The target is a DNA alkylation repair enzyme from Actinomycetota. The site is a broad, mostly helical surface where exposed aromatic side chains lie among many lysines and arginines and a few acidic residues.

Target sequence: MTTDPSDARDFAVEVCRALALAGDPERAAGQQAYMKSQLPFHGVTSAQLKALLGPLLADDALRPATREAWEATVRDLWDNATHREQRYAATALLAHRSARRWHDPDLLPLLRHLIVTGAWWDHVDDIATHHVAPILLRHRKNVTPTMLSWARGGDPLGDDLWLRRTAIICQLPHKGATDVALLSAAIDANLETDARGERTAYGESFWIRKAIGWALRQQARTDPQWTLDFVADHRDRMAGLSIREALKHLA

Starting binder, a 67-residue miniprotein: MMTPKQKKQFKIFLDSLFPLRWYGFYSDDDSDEEEWAEIFGDDGHYWDEEDFLEYLAEFGLDEEEEE

All structures here are predicted, and every change in binding is a computational model's judgment of them, not a measurement. Each round edits the best design so far and is compared with it, and only improvements are carried forward. Edited residues are always the binder's, and the partners they touch are the target's.

What does Leu56 to Val do in the binder's third helix, where the leucine rests against the target's Tyr34? Predicted binding is about the same, so leucine stays. The shorter valine no longer reaches the target reliably, which suggests this contact contributes little.

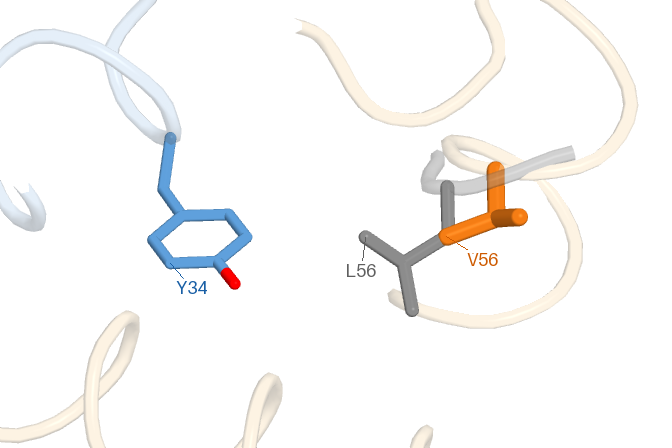
Leu56 to Val, with the old side chain in gray, the new one in orange and the target's Tyr34 in blue. In every panel, a dashed line is a polar contact in that particular model; the description keeps to bonds found in a majority of the models.

How about His45 to Asp, at a loop position with no lasting hold on the target? The predicted effect is positive, and the edit is kept. Asp45 forms a salt bridge and a backbone hydrogen bond with Arg217, and also hydrogen bonds to His249. A carboxylate probably suits this basic patch better than a mostly neutral histidine.

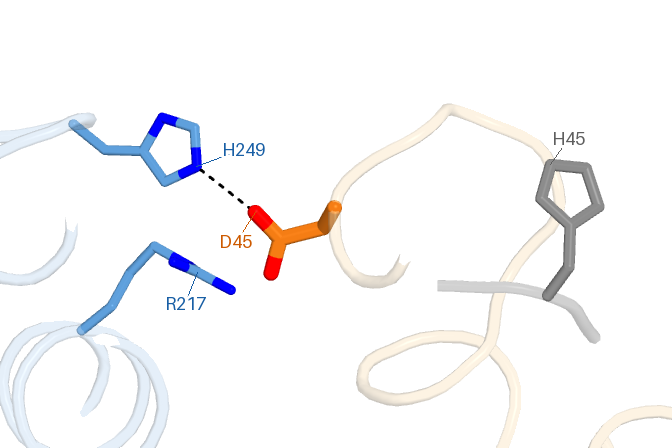
His45 to Asp beside the target's Arg217 and His249, with the old binder overlaid on the new pose.

What happens when Pro19 to Asp and Gly24 to Asp come together in the loop after the first helix? Pro19 lies against Tyr88 and Asp126, while Gly24 has no regular partner. The modelled interface deteriorates sharply. Asp19 loses the proline's contacts, and Asp24 only grazes Lys50. Repulsion from the target's Asp126 or an altered loop shape could be responsible, but the two edits cannot be separated.

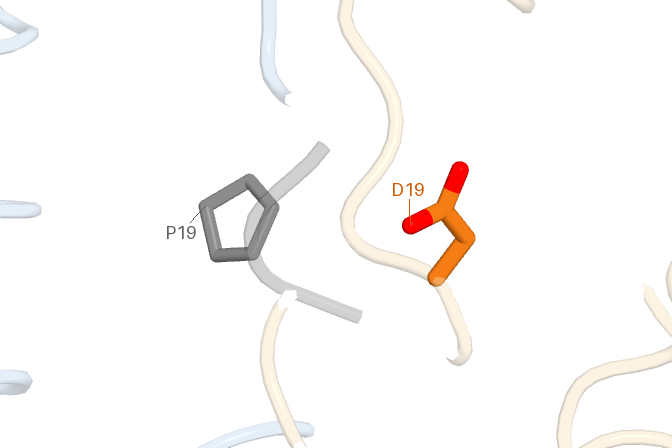
Pro19 to Asp, with the old binder overlaid on the new pose and no target residue near enough to draw.

Does Phe59 to Ile matter, given that this third-helix ring nestles among Lys36, Trp120, Phe206 and Trp207? The predicted effect is neutral. Isoleucine gives up Phe206, picks up Tyr34 and retains the rest, so a bulky hydrophobic side chain seems sufficient without a ring.

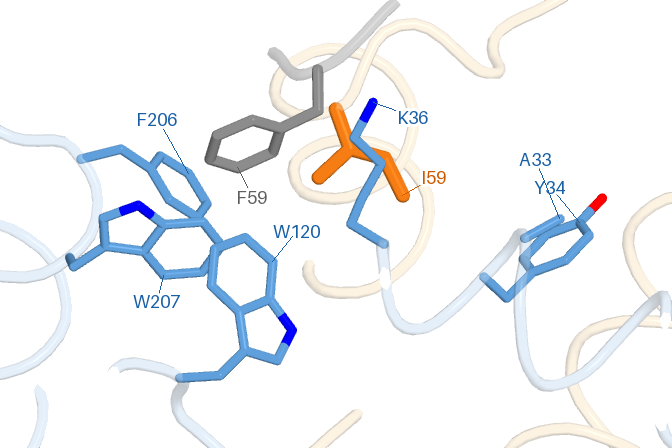
Phe59 to Ile among the target's Tyr34, Lys36, Trp120, Phe206 and Trp207.

What comes of Tyr26 to Ala, at a loop residue that leans on Ala95? The modelled interface holds level. Alanine only brushes Ala95 and Arg97, while the binder's neighboring Phe25 gains contact with the target's Ala92, perhaps making up for the missing ring.

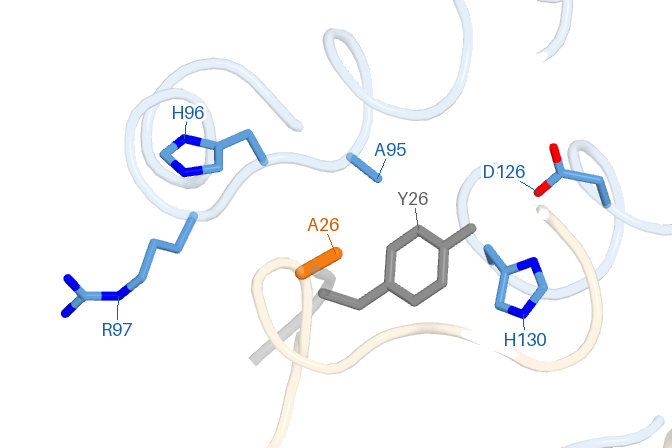
Tyr26 to Ala near the target's Ala95, His96 and Arg97.

How do Asp15 to Leu and Asp51 to Val fare together? Asp15, in the first helix, skims Ser46. Asp51, in the third, forms a salt bridge with Lys210 but sits near the like-charged Glu245. The pair is predicted to diminish binding. Leu15 makes only glancing contact with Thr45 and Ser46, and Val51 meets Lys210 with no charge to offer. The binder's Glu54 also loses its bridge to that lysine. Lost charge pairing is a plausible cause, though neither edit is tested alone.

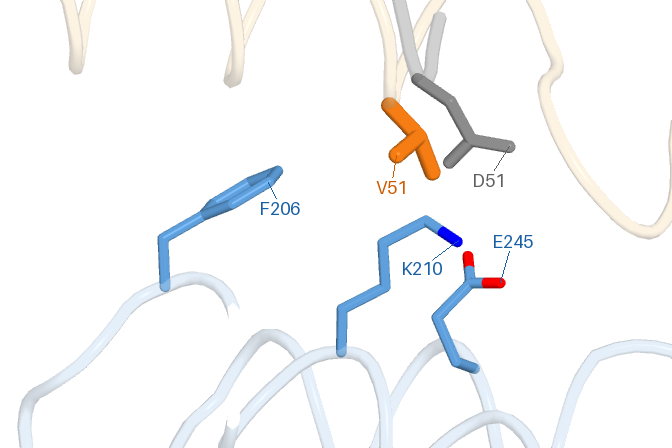
Asp51 to Val with the target's Phe206, Lys210 and Glu245.

What about Asp45 to Arg, reversing the charge that pairs with Arg217 and hydrogen bonds to His249? The predicted effect is negative. Arg45 finds no stable partner, probably because the target's Arg217 repels it. Of the three side chains tried here, only the acidic one engages this patch.

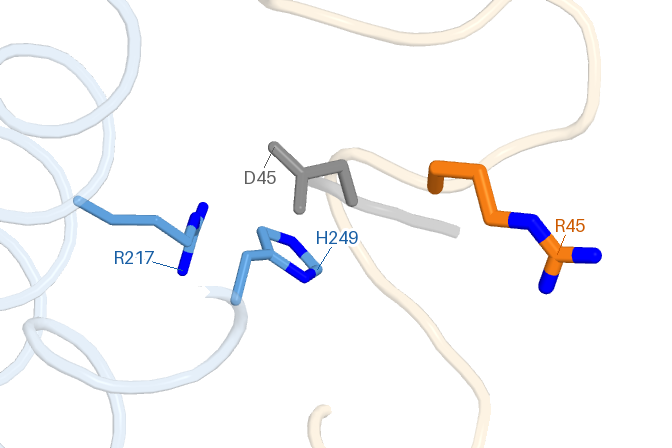
Asp45 to Arg beside the target's Arg217 and His249.

Where does Glu38 to Phe lead, when this second-helix glutamate forms salt bridges with Lys175 and Arg221? The modelled interface deteriorates. Phenylalanine settles against nothing on the target, and the binder's nearby Trp36 and Ile39 lose some of their packing. The charge pairs may help seat the whole helix.

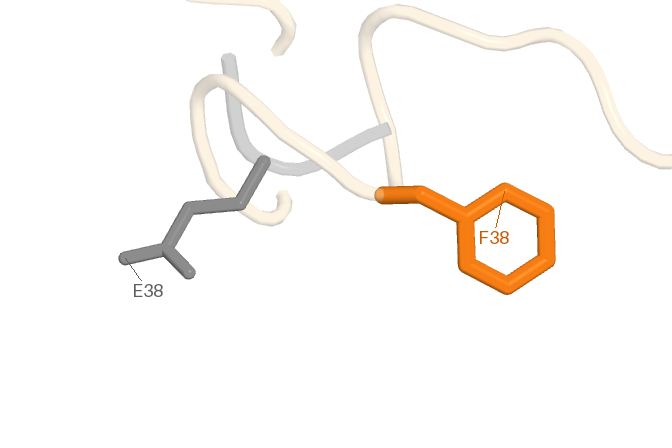
Glu38 to Phe, with the old binder overlaid on the new pose and no target residue within drawing range.

What is the effect of Phe13 to Tyr, which adds a hydroxyl to a first-helix ring lying against Met35 and Trp121? It is predicted to diminish binding. Tyrosine keeps both partners, adds Tyr34 and hydrogen bonds to Trp121, so the local contacts do not explain the result. The cost of burying a polar group may contribute, as may the loss of a salt bridge between the binder's Glu38 and the target's Arg221.

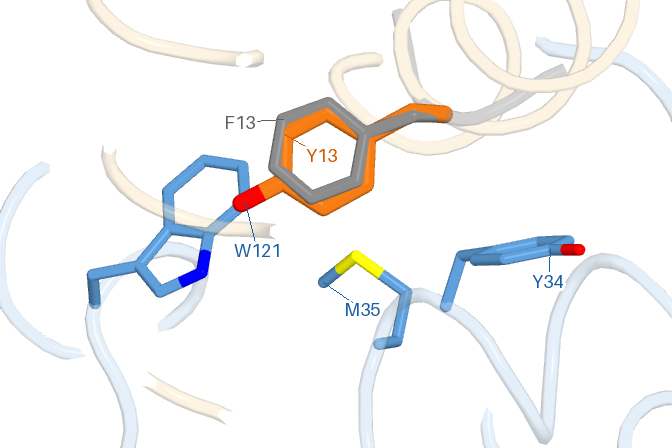
Phe13 to Tyr among the target's Tyr34, Met35 and Trp121.

How does the design respond to Phe18 to Pro, where the loop's phenylalanine touches Ser46, Leu49, Lys50 and Leu53? The modelled interface improves, and Pro18 joins Asp45 in the best design so far. Proline sits against Tyr88 instead, and the binder's Asp15 gains a backbone hydrogen bond to the target's Ser46. Because proline restricts the backbone, it may favor a loop shape that fits this surface.

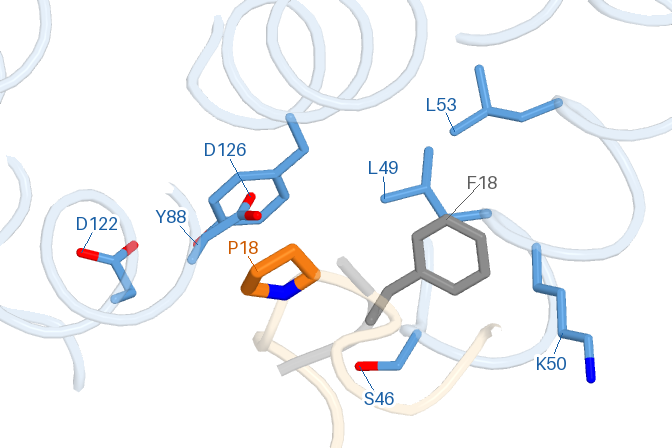
Phe18 to Pro with the target's Ser46, Leu49, Lys50, Leu53 and Tyr88.

What follows from combining Pro18 to Gly with Asp45 to His? Going into this round, Pro18 touches Tyr88, while Asp45 has hydrogen bonds with Arg217 and His249 and a salt bridge with Arg221. The predicted effect is negative. Gly18 makes a backbone hydrogen bond to Ser46, and His45 has only faint contact with Arg217 and His249. A looser loop and a missing charge would both fit earlier rounds, but their shares are unknown.

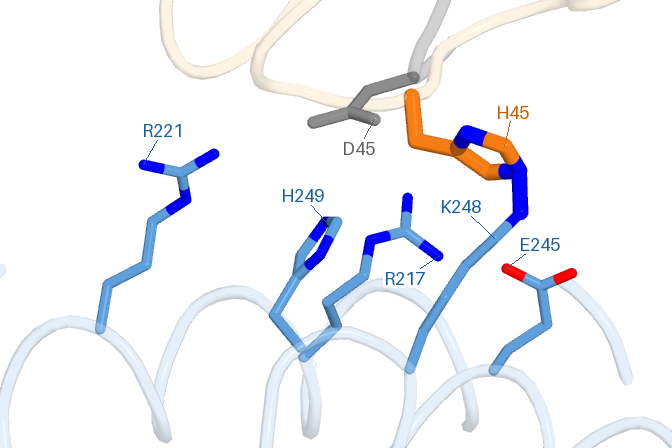
Asp45 to His near the target's Arg217, Arg221 and His249.

Does Gln9 to Lys make a difference in the first helix, where glutamine lies against Tyr34 and hydrogen bonds to it? Predicted binding is essentially unchanged, so the edit is not adopted in this round. Lysine keeps the packing without the hydrogen bond, suggesting that the bond is dispensable.

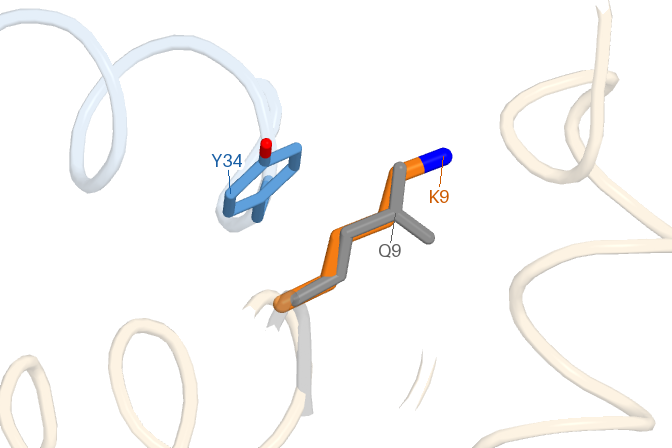
Gln9 to Lys beside the target's Tyr34.

And Ile39 to Leu, at a second-helix position tucked against Leu172, Pro173 and Trp214? This edit is predicted to diminish binding greatly. Leucine loses Trp214 and only skims Leu172, Pro173 and Gln218. The two side chains are equal in size and similarly oily, so the likely issue is shape: isoleucine branches closer to the backbone, and this patch appears sensitive to the difference.

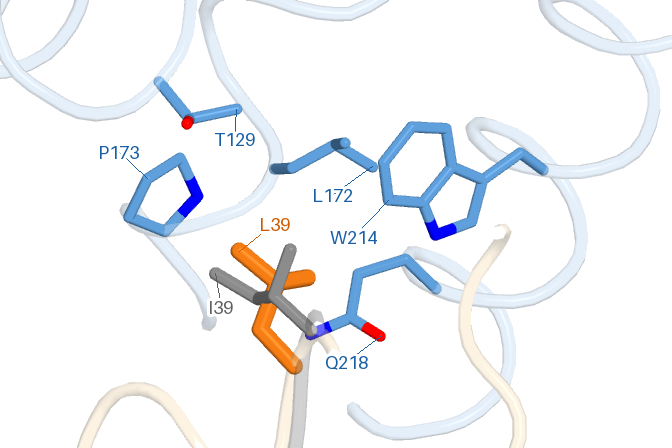
Ile39 to Leu among the target's Leu172, Pro173, Trp214 and Gln218.

What does Leu61 to Val change in the fourth helix, where leucine meets Lys36? The modelled interface is neither better nor worse. Valine scarcely reaches that lysine, so this contact is probably a minor one.

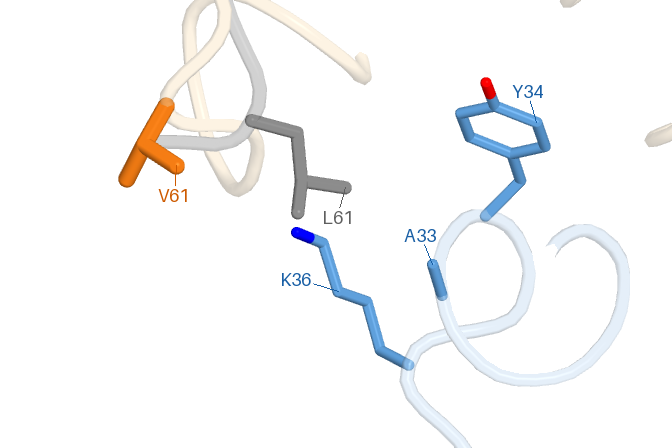
Leu61 to Val near the target's Ala33, Tyr34 and Lys36.

What if Gln9 to Lys is paired with Arg21 to Asn? Gln9 rests on and hydrogen bonds to Tyr34, while Arg21, in the loop, has no consistent partner. Together they are predicted to boost binding, and both are carried forward. Lys9 still touches Tyr34, and Asn21 stays unengaged, but the binder's Pro18 and Pro19 gain contacts with the target's Asp122 and Tyr88, respectively. Since Lys9 alone makes no difference, the gain points to Asn21, by itself or in combination. It may act indirectly, by resettling the loop or removing a positive charge near a basic surface.

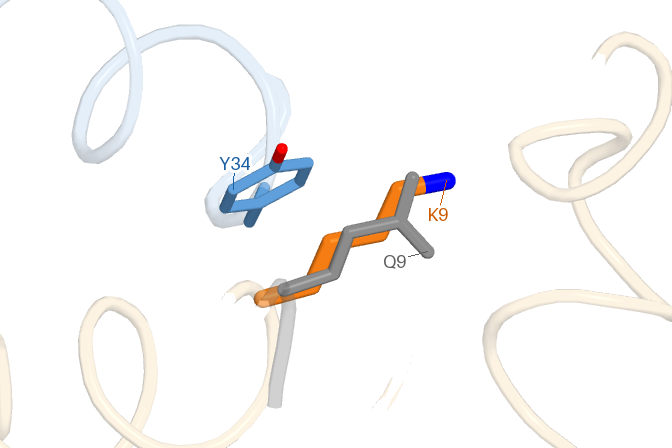
Gln9 to Lys, one edit of the pair, with the target's Tyr34.

How does Pro19 to Leu play out, with the proline now set against Tyr88 and Ala92? The modelled interface deteriorates. Leucine makes no lasting contact, and the binder's Pro18 parts from the target's Asp122. Neither aspartate nor leucine retains the contacts at position 19, which suggests that proline's compact ring and constrained backbone matter here.

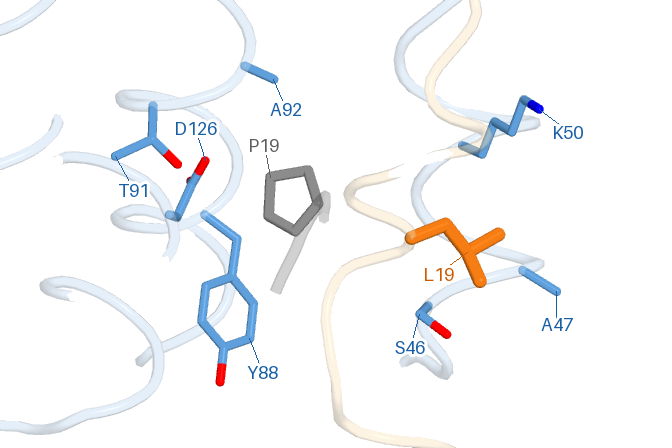
Pro19 to Leu near the target's Tyr88, Thr91 and Ala92.

What does Leu17 to Pro do at the start of that loop, where leucine touches Trp121 and makes a backbone hydrogen bond to Ser46? The predicted effect is negative. Proline instead meets Thr45, Ser46, Leu49 and Tyr88, while the binder's Lys9 and Ile12 lose contacts. The new packing seems to come at the expense of the first helix's fit.

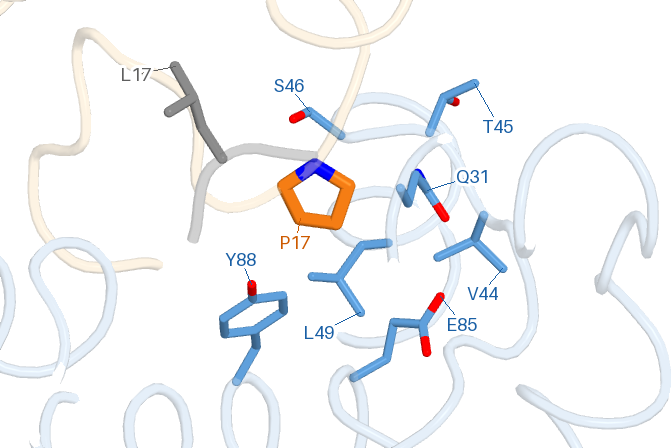
Leu17 to Pro with the target's Thr45, Ser46, Leu49 and Tyr88.

What about Leu20 to Arg, at a loop residue that lies against Asp126 and has a backbone hydrogen bond to His130? The modelled interface deteriorates severely. Although the target's Asp126 offers an opposite charge, arginine forms no stable contact, and the binder's Pro19 shifts off the target's Tyr88 and Ala92. The long, charged side chain probably cannot fit where leucine sits and displaces the loop.

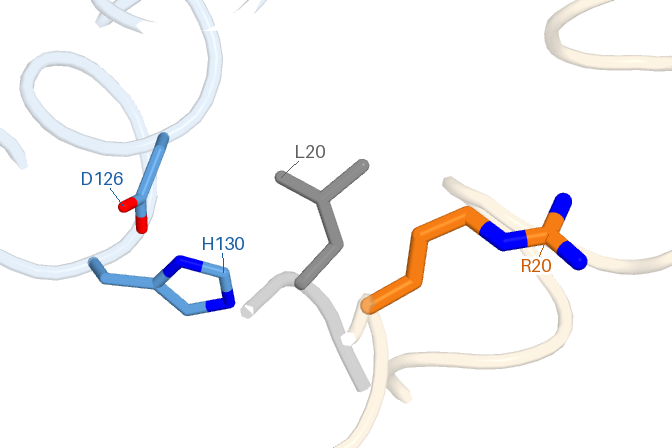
Leu20 to Arg beside the target's Asp126 and His130.

The best design overall carries Gln9 to Lys, Phe18 to Pro, Arg21 to Asn and His45 to Asp. Its modelled interface is far better than the starting one and is predicted with confidence.

Final sequence: MMTPKQKKKFKIFLDSLPPLNWYGFYSDDDSDEEEWAEIFGDDGDYWDEEDFLEYLAEFGLDEEEEE

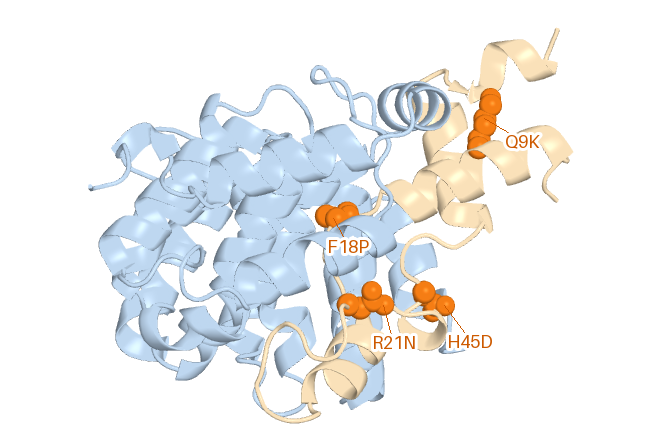
The final complex, with the target in pale blue, the binder in pale orange and the side chains that differ from the start as orange spheres.

The predictions favor a binder with closely fitted hydrophobic side chains: isoleucine at 39 against the target's Leu172, Pro173 and Trp214, and phenylalanine at 13 against its Met35 and Trp121. The binder's Trp36, Phe40, Tyr46, Trp47 and Tyr55 also line the interface, though no round tests them. Position 59 accepts either phenylalanine or isoleucine, position 9 either glutamine or lysine, and positions 26, 56 and 61 tolerate smaller residues.

They also favor acidic side chains facing the target's basic ones: Glu38 toward Lys175 and Arg221, Asp45 toward the Arg217 patch and, less certainly, Asp51 toward Lys210. In the loop after the first helix, the preferred run is Leu17, Pro18, Pro19, Leu20 and Asn21, with both prolines against the target's Tyr88.

The changes to avoid, by these predictions, are arginine at binder positions 20 and 45, proline at 17, losing the proline at 19, and trading salt bridges for hydrophobic groups. Even close substitutes, such as leucine at 39 or tyrosine at 13, are expected to weaken binding to this target.